# Nanobody mutations against succinate dehydrogenase assembly factor 2

The target was succinate dehydrogenase assembly factor 2 from *Teredinibacter turnerae*.

Target sequence: MDINRLRWASRRGMLELDLVLLPFLENHFHSLNAEDQRFFETLLECEDQDLFNWFLRKNLPDDENLRRIVTIILSHTGLQDGR

Starting nanobody, numbered sequentially along the chain: EVQLQASGGGFVQPGGSLRLSCAASGSPISNYGVGWFRQAPGKEREFVSAIDDAGINESYYADSVKGRFTISRDNSKNTVYLQMNSLRAEDTATYYCAPKVNGAVSLDDAYWGQGTQVTVSS

Modelled complex:
């Protein structure tokens, strides 16, 4: 897995998504275990509309693995439930 | 809707240079991030370099090619270029270009099309 490819993939060109994905990649991705790193890579293949709904509208994905990585990302942005 | 055609490959000696072209049709190249990938026989396809759409205009390089390869965009020719300098035997591969879709590029072989062969050998 190439971090430079992940940087390119994480840049969505939508301000709301870039402010979530790029800081997470740079500051927290390396601290994930290998399995959660793979979930992050899978998340990047999802459409911007889905990512927007999950991160900005907090409509968590039905898929268990995507829900796990979305929840982790939200915990680092201060957007979790009850915060 | 956008269709990309890679070209410019060839046979070159170690230390030589080539410029690959990724020409777009159906849509302006300026609207797309474009990535270069390569695949040698028996190996997995690997990331080489990428450039964002013209609004962002940022470039990305695999560590193995940094300092040797330069990606650029010429919107007037609807083309992205990969200038490859100081070529080595390990750069031998079929090179493909593809647009960024959602943040990933499909690995379906039909989607990647024909590619262009680069062979670095003495």

Nothing was measured in a laboratory; all structures and effects on binding are model predictions.

## p.Gly35Leu + p.Asp52Ile + p.Gly103Val

This mutant came out far behind the starting design in the prediction. Originally, Gly35 in CDR1 and Asp52 in CDR2 grazed target Trp8, while Gly103 in CDR3 lay near target Ala9, Arg12 and Leu44. The branched replacements may have crowded these spaces, but no reliable pose emerged to check. The starting design remained the running best.

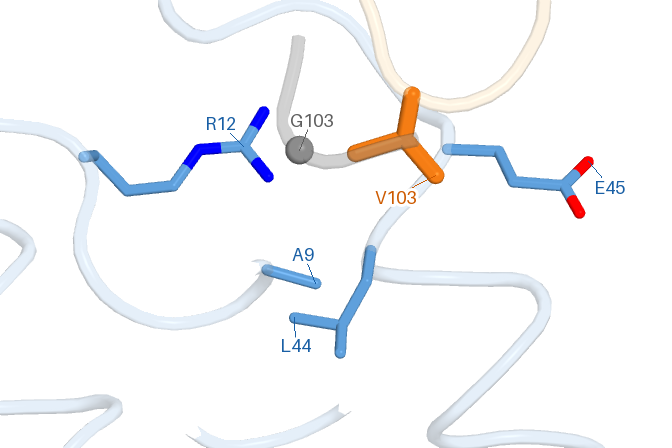
p.Gly103Val overlaid on the earlier pose near target Ala9, Arg12, Leu44 and Glu45, with the old side chain gray, the new one orange and target residues blue. Here and below, any dashes link polar atoms that lie close in one sampled model; the discussion ignores those that don't recur across predictions.

## p.Gly33His + p.Ala104Ser

Computed binding went down sharply with this pair. Gly33 in CDR1 had skimmed target Trp8, and Ala104 in CDR3 had rested against target Glu45. Histidine added a ring and serine a hydroxyl, but the model could not place the mutant confidently, leaving the cause unclear.

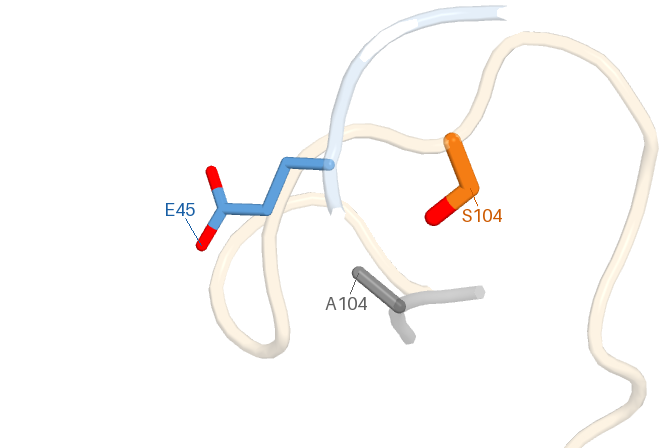
p.Ala104Ser overlaid on the earlier pose beside target Glu45.

## p.Gly33Phe + p.Asn102Ile

The predicted effect was strongly negative. Asn102 in CDR3 had hydrogen-bonded through its backbone to target Arg12 and leaned on target Cys46 and Glu47. Isoleucine may have suited that polar neighborhood poorly, or phenylalanine may have been too large near target Trp8. No dependable pose distinguished these possibilities.

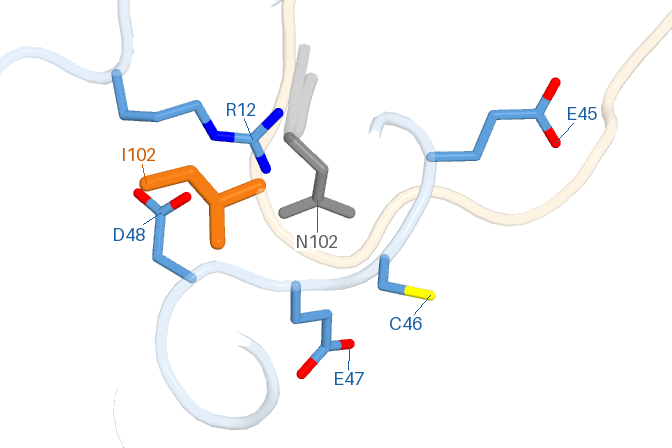
p.Asn102Ile overlaid on the earlier pose among target Arg12 and Glu45 through Asp48.

## p.Gly35Phe + p.Lys100Ile

This mutant was expected to be a much weaker binder, and its placement was uncertain. Lys100 in CDR3 had lain against target Trp8 while hydrogen-bonding to the backbone of target Trp8 and Arg11. Isoleucine lacks the amino group for those bonds, a plausible cost, although the new ring at position 35 could also have interfered.

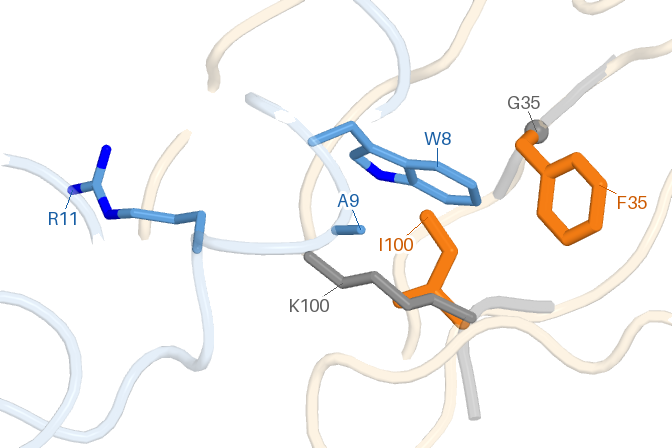
p.Lys100Ile and p.Gly35Phe overlaid on the earlier pose near target Trp8, Ala9 and Arg11.

## p.Asp52Gln + p.Lys100Val + p.Ala104Asn

By the score, this combination was far inferior to the running best. Valine could not supply the side-chain hydrogen bonds of Lys100, while the other mutations put larger residues near target Trp8 and Glu45. Without a trustworthy pose, their contributions could not be separated.

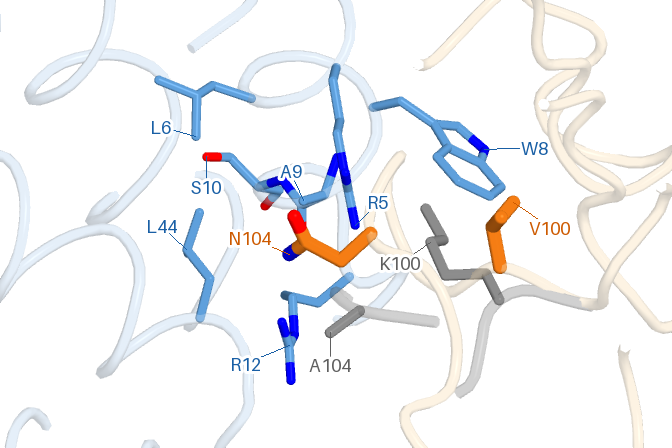
p.Lys100Val and p.Ala104Asn overlaid on the earlier pose near target Arg5, Trp8, Ala9, Arg12 and Leu44.

## p.Val34Tyr + p.Ile56Thr + p.Gly103Tyr

These mutations came out behind in the prediction. In CDR2, Thr56 kept isoleucine's packing on target Arg11 and added a hydrogen bond, while binder Asp52 gained a salt bridge to the same arginine. However, Tyr34 in CDR1 only brushed target Trp8, as valine had, and Tyr103 only brushed target Glu45. Binder Val105 lost its packing on target Trp8, which may have outweighed the polar gains.

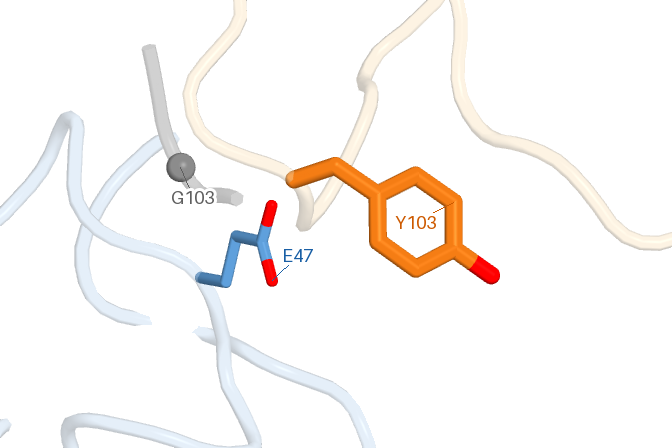
p.Gly103Tyr near target Glu47, with the old binder overlaid on the new pose.

## p.Gly33His + p.Gly35Ser + p.Asp52Phe

Computed binding fell steeply, and no convincing pose was found. All three original residues had sat at the edge of target Trp8, and every replacement was larger. Their light contact may have reflected cramped surroundings with little space to fill.

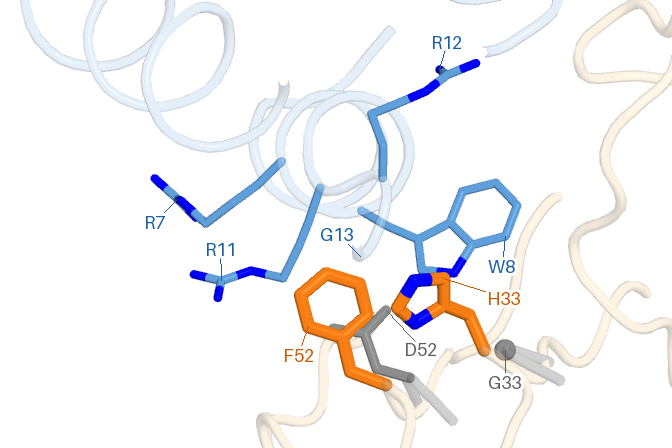
p.Asp52Phe and p.Gly33His near target Arg7, Trp8, Arg11, Arg12 and Gly13.

## p.Ala50Ile + p.Lys100Tyr + p.Asn102Ile

A much weaker binder was expected from this set. Ala50 in CDR2 and Lys100 had both pressed against target Trp8, so bulkier side chains could have obstructed it. The lysine's charge and the amide of Asn102 also disappeared. The pose was too uncertain to show which mattered.

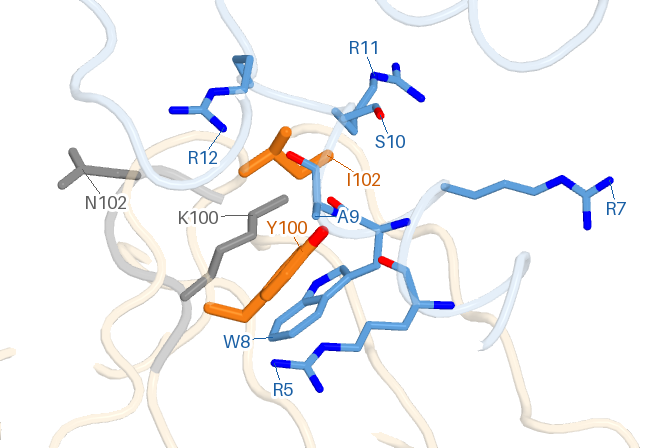
p.Asn102Ile and p.Lys100Tyr overlaid on the earlier pose near target Arg5 and Arg7 through Arg12.

## p.Asp52Asn

The predicted effect was positive, and this mutant became the running best. Aspartate had made only glancing contact with target Trp8 and Arg11, whereas Asn52 hydrogen-bonded to target Trp8. Asparagine is nearly the same size, but is neutral and can donate hydrogen bonds. That probably suited a partly enclosed position where the carboxylate had no firm partner.

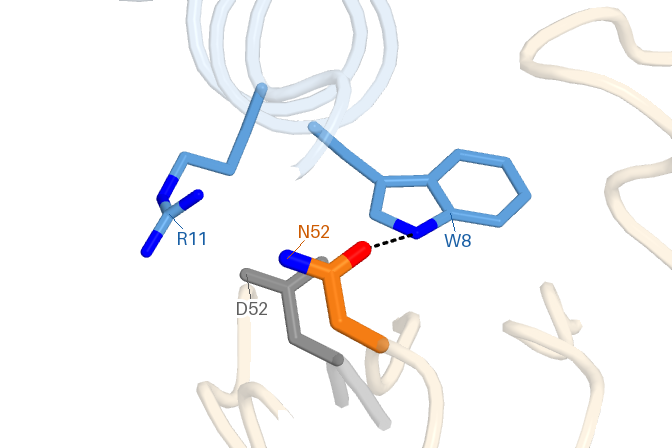
p.Asp52Asn beside target Trp8 and Arg11.

## p.Gly35Leu + p.Ile51Tyr + p.Leu107Thr

This mutant finished far behind the running best in the prediction. Leu35 did pack on target Trp8, but Tyr51 in CDR2 remained as peripheral as isoleucine. In CDR3, Thr107 gave up leucine's contact with target Glu45, and framework Phe37 separated from target Arg5. The added packing evidently did not compensate for the other changes.

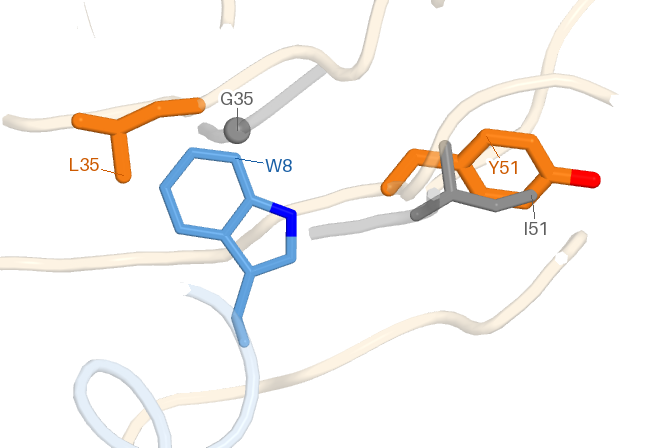
p.Gly35Leu and p.Ile51Tyr around target Trp8.

## p.Asn102Pro

Computed binding went down. In the running best, Asn102 packed on target Glu47 and shared a backbone-to-backbone hydrogen bond with target Asp48. Proline, which has no backbone NH, kept only the packing. Binder Ala104 and Val105 also lost their contacts with target Glu45 and Trp8, respectively, suggesting that the rigid ring disturbed CDR3.

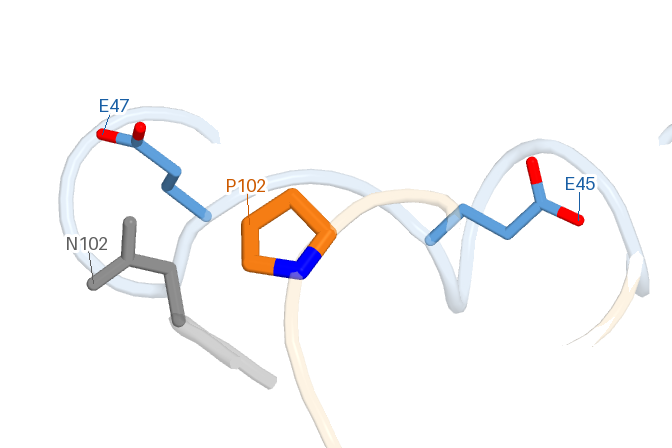
p.Asn102Pro near target Glu45 and Glu47, with the old binder overlaid on the new pose.

## p.Ile51Val + p.Glu58Asp + p.Val105Pro

This trio was superior by the score and was carried forward as the running best. Val51 formed a backbone hydrogen bond to target Trp8, which isoleucine had merely grazed. Asp58 in CDR2, though shorter than glutamate, preserved the salt bridge to target Arg11. Pro105 extended valine's packing on target Trp8 to include Ala9, perhaps also steadying CDR3.

Elsewhere, binder Asn102 gained a hydrogen bond to target Glu47, while binder Phe37 lost contact with target Arg5. No single mutation could be credited.

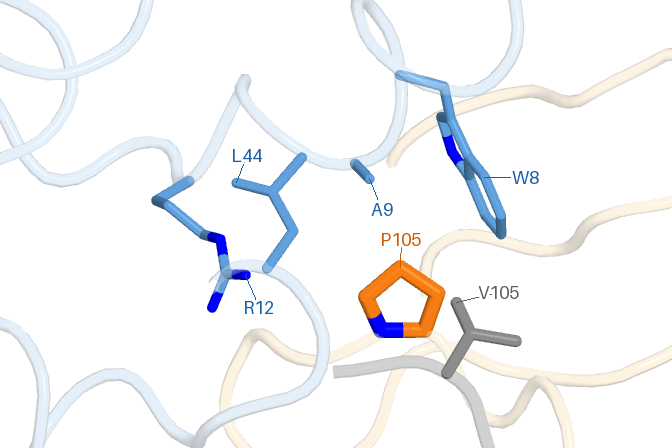
p.Val105Pro among target Trp8, Ala9, Arg12 and Leu44.

## p.Gly55Arg + p.Val101Tyr

This pair was expected to give a stronger binder, and it became the running best. Gly55 in CDR2 had made no lasting contact, but arginine's long side chain reached the target backbone at Arg12 and Gly13 and hydrogen-bonded there. Tyr101 in CDR3 had no stable partner, whereas valine had brushed target Glu47.

Binder Phe37 regained target Arg5, and binder Lys100 picked up target Ala9. Binder Asn102 traded its bonds to target Glu47 and Asp48 for a side-chain bond to the Asp48 backbone, and binder Asn52 lost its bond to target Trp8. Arg55 offered the more direct explanation, but it was never tested alone.

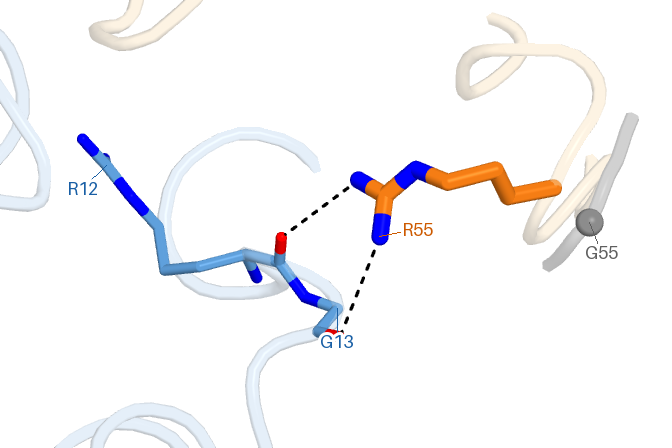
p.Gly55Arg beside target Arg12 and Gly13.

## p.Gly35Arg + p.Pro105Arg

The predicted effect was negative by a wide margin, with no credible pose. Two long, charged side chains replaced compact residues bordering target Trp8. Crowding or repulsion from the target's nearby arginines could have been responsible.

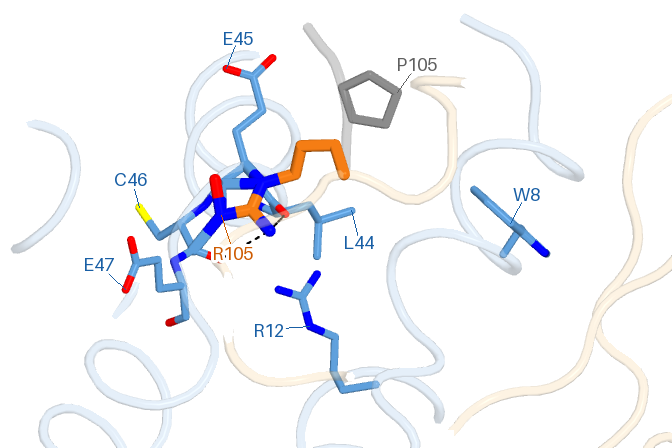
p.Pro105Arg near target Trp8, Arg12 and Leu44 through Glu47.

## p.Pro105Thr

This mutant was inferior by the score. Threonine still packed on target Trp8, but its neighbors rearranged. Binder Lys100 lost target Ala9, and binder Asn102 lost its packing on target Glu47 and exchanged its side-chain bond to target Asp48 for a backbone one. Binder Leu107 gained contact with target Glu45. Proline's advantage over threonine may therefore have lain in shaping the loop.

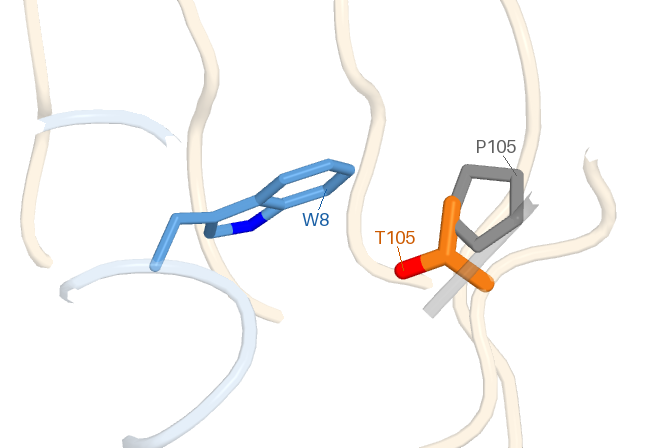
p.Pro105Thr beside target Trp8.

## p.Ala50Gln + p.Asn52Ser

Computed binding dropped heavily, and the pose shifted. Where Ala50 had packed on target Trp8, glutamine lay against target Arg11 and hydrogen-bonded to its backbone. Ser52 lost even asparagine's light contacts. Framework Phe47 and Tyr60 gained contacts with target Trp8 and Arg11, respectively, but Phe47 left target Asp2 and Asn4, and framework Phe37 left target Arg5. Binder Arg45 also approached the like-charged target Arg5. Glutamine may have been too large for the original fit.

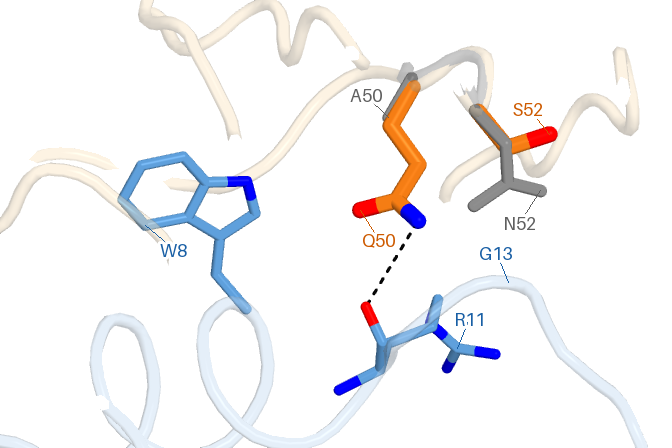
p.Ala50Gln and p.Asn52Ser near target Trp8, Arg11 and Gly13, with the old binder overlaid on the new pose.

## p.Val34Tyr + p.Ile56Thr

This pair came out behind in the prediction. Tyr34 again scarcely reached target Trp8. Ile56 had covered target Arg11 and Gly13, but the smaller threonine retained only Arg11. Binder Arg55 lost its bond to target Gly13, and binder Lys100 lost target Ala9, although binder Asn52 recovered its bond to target Trp8. Isoleucine may have helped seat CDR2 against this target loop, but a cost from Tyr34 could not be excluded.

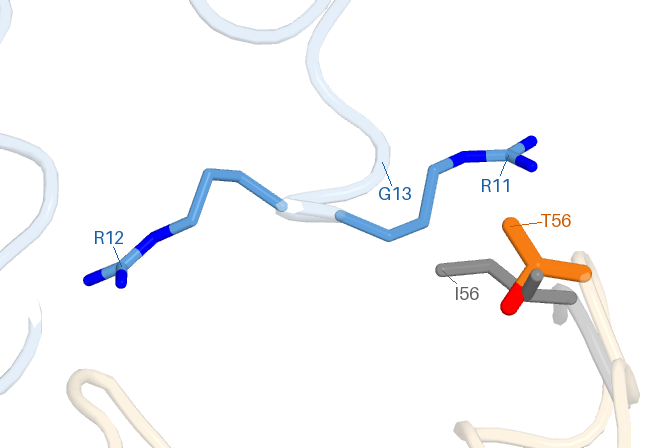
p.Ile56Thr near target Arg11, Arg12 and Gly13.

## p.Ala104Met

The mutant was expected to be a far weaker binder. Methionine kept alanine's packing on target Ala9 and its backbone hydrogen bond with target Leu44, and additionally reached target Arg5 and Trp8. However, binder Lys100 lost its bond to the target Trp8 backbone, and binder Pro105 no longer packed on that residue. The longer side chain apparently gained contacts by displacing more valuable ones.

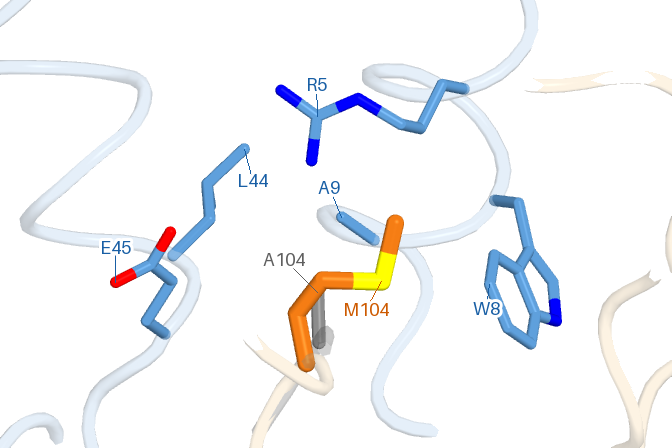
p.Ala104Met among target Arg5, Trp8, Ala9, Leu44 and Glu45.

## The final design and what the target favored

The overall best carried p.Ile51Val + p.Asp52Asn + p.Gly55Arg + p.Glu58Asp + p.Val101Tyr + p.Val105Pro. It came out far ahead of the start in the prediction, with a confidently modelled interface.

Final sequence: EVQLQASGGGFVQPGGSLRLSCAASGSPISNYGVGWFRQAPGKEREFVSAVNDARINDSYYADSVKGRFTISRDNSKNTVYLQMNSLRAEDTATYYCAPKYNGAPSLDDAYWGQGTQVTVSS

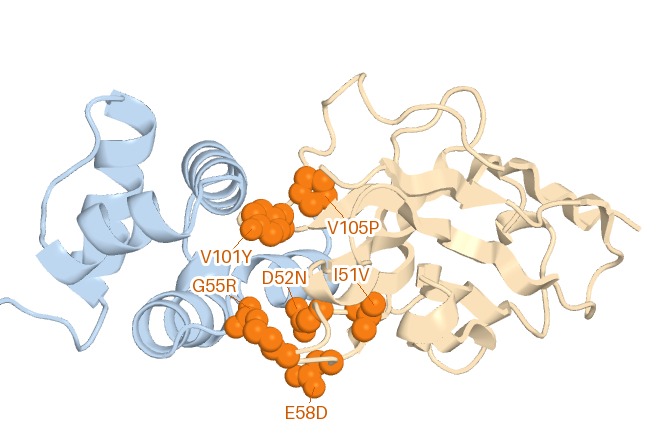
The final complex, with the target pale blue, the binder pale orange and side chains that differ from the start shown as orange spheres.

The predictions favored a close fit around target Trp8, built from aromatic Phe37 and Tyr60, small Ala50, compact Pro105 and the backbone of Val51. Binder Lys100 supplied both packing and hydrogen bonds to the target backbone. At binder position 52, neutral asparagine beat aspartate, although its hydrogen bond did not persist. On the same target helix, binder Phe47 covered Asn4 and Arg5, binder Leu107 met Arg5, and binder Tyr61 and Asp63 hydrogen-bonded to Asn4.

Along the target loop from Arg11 to Gly13, the favored binder offered an acid at 58 for the salt bridge, hydrophobic isoleucine at 56 and a long hydrogen-bond donor at 55. The target stretch from Leu44 to Asp48 was met by polar Asn102 and Ser106 and the backbone of a small Ala104.

The predictions argued against proline at binder position 102, threonine at 105 and a long side chain at 104. Replacing binder Gly33, Gly35, Ala50 or Lys100 always accompanied a large predicted loss, though only in combination with other mutations. Above all, they favored avoiding added bulk around target Trp8, where new contacts tended to come at the expense of existing ones.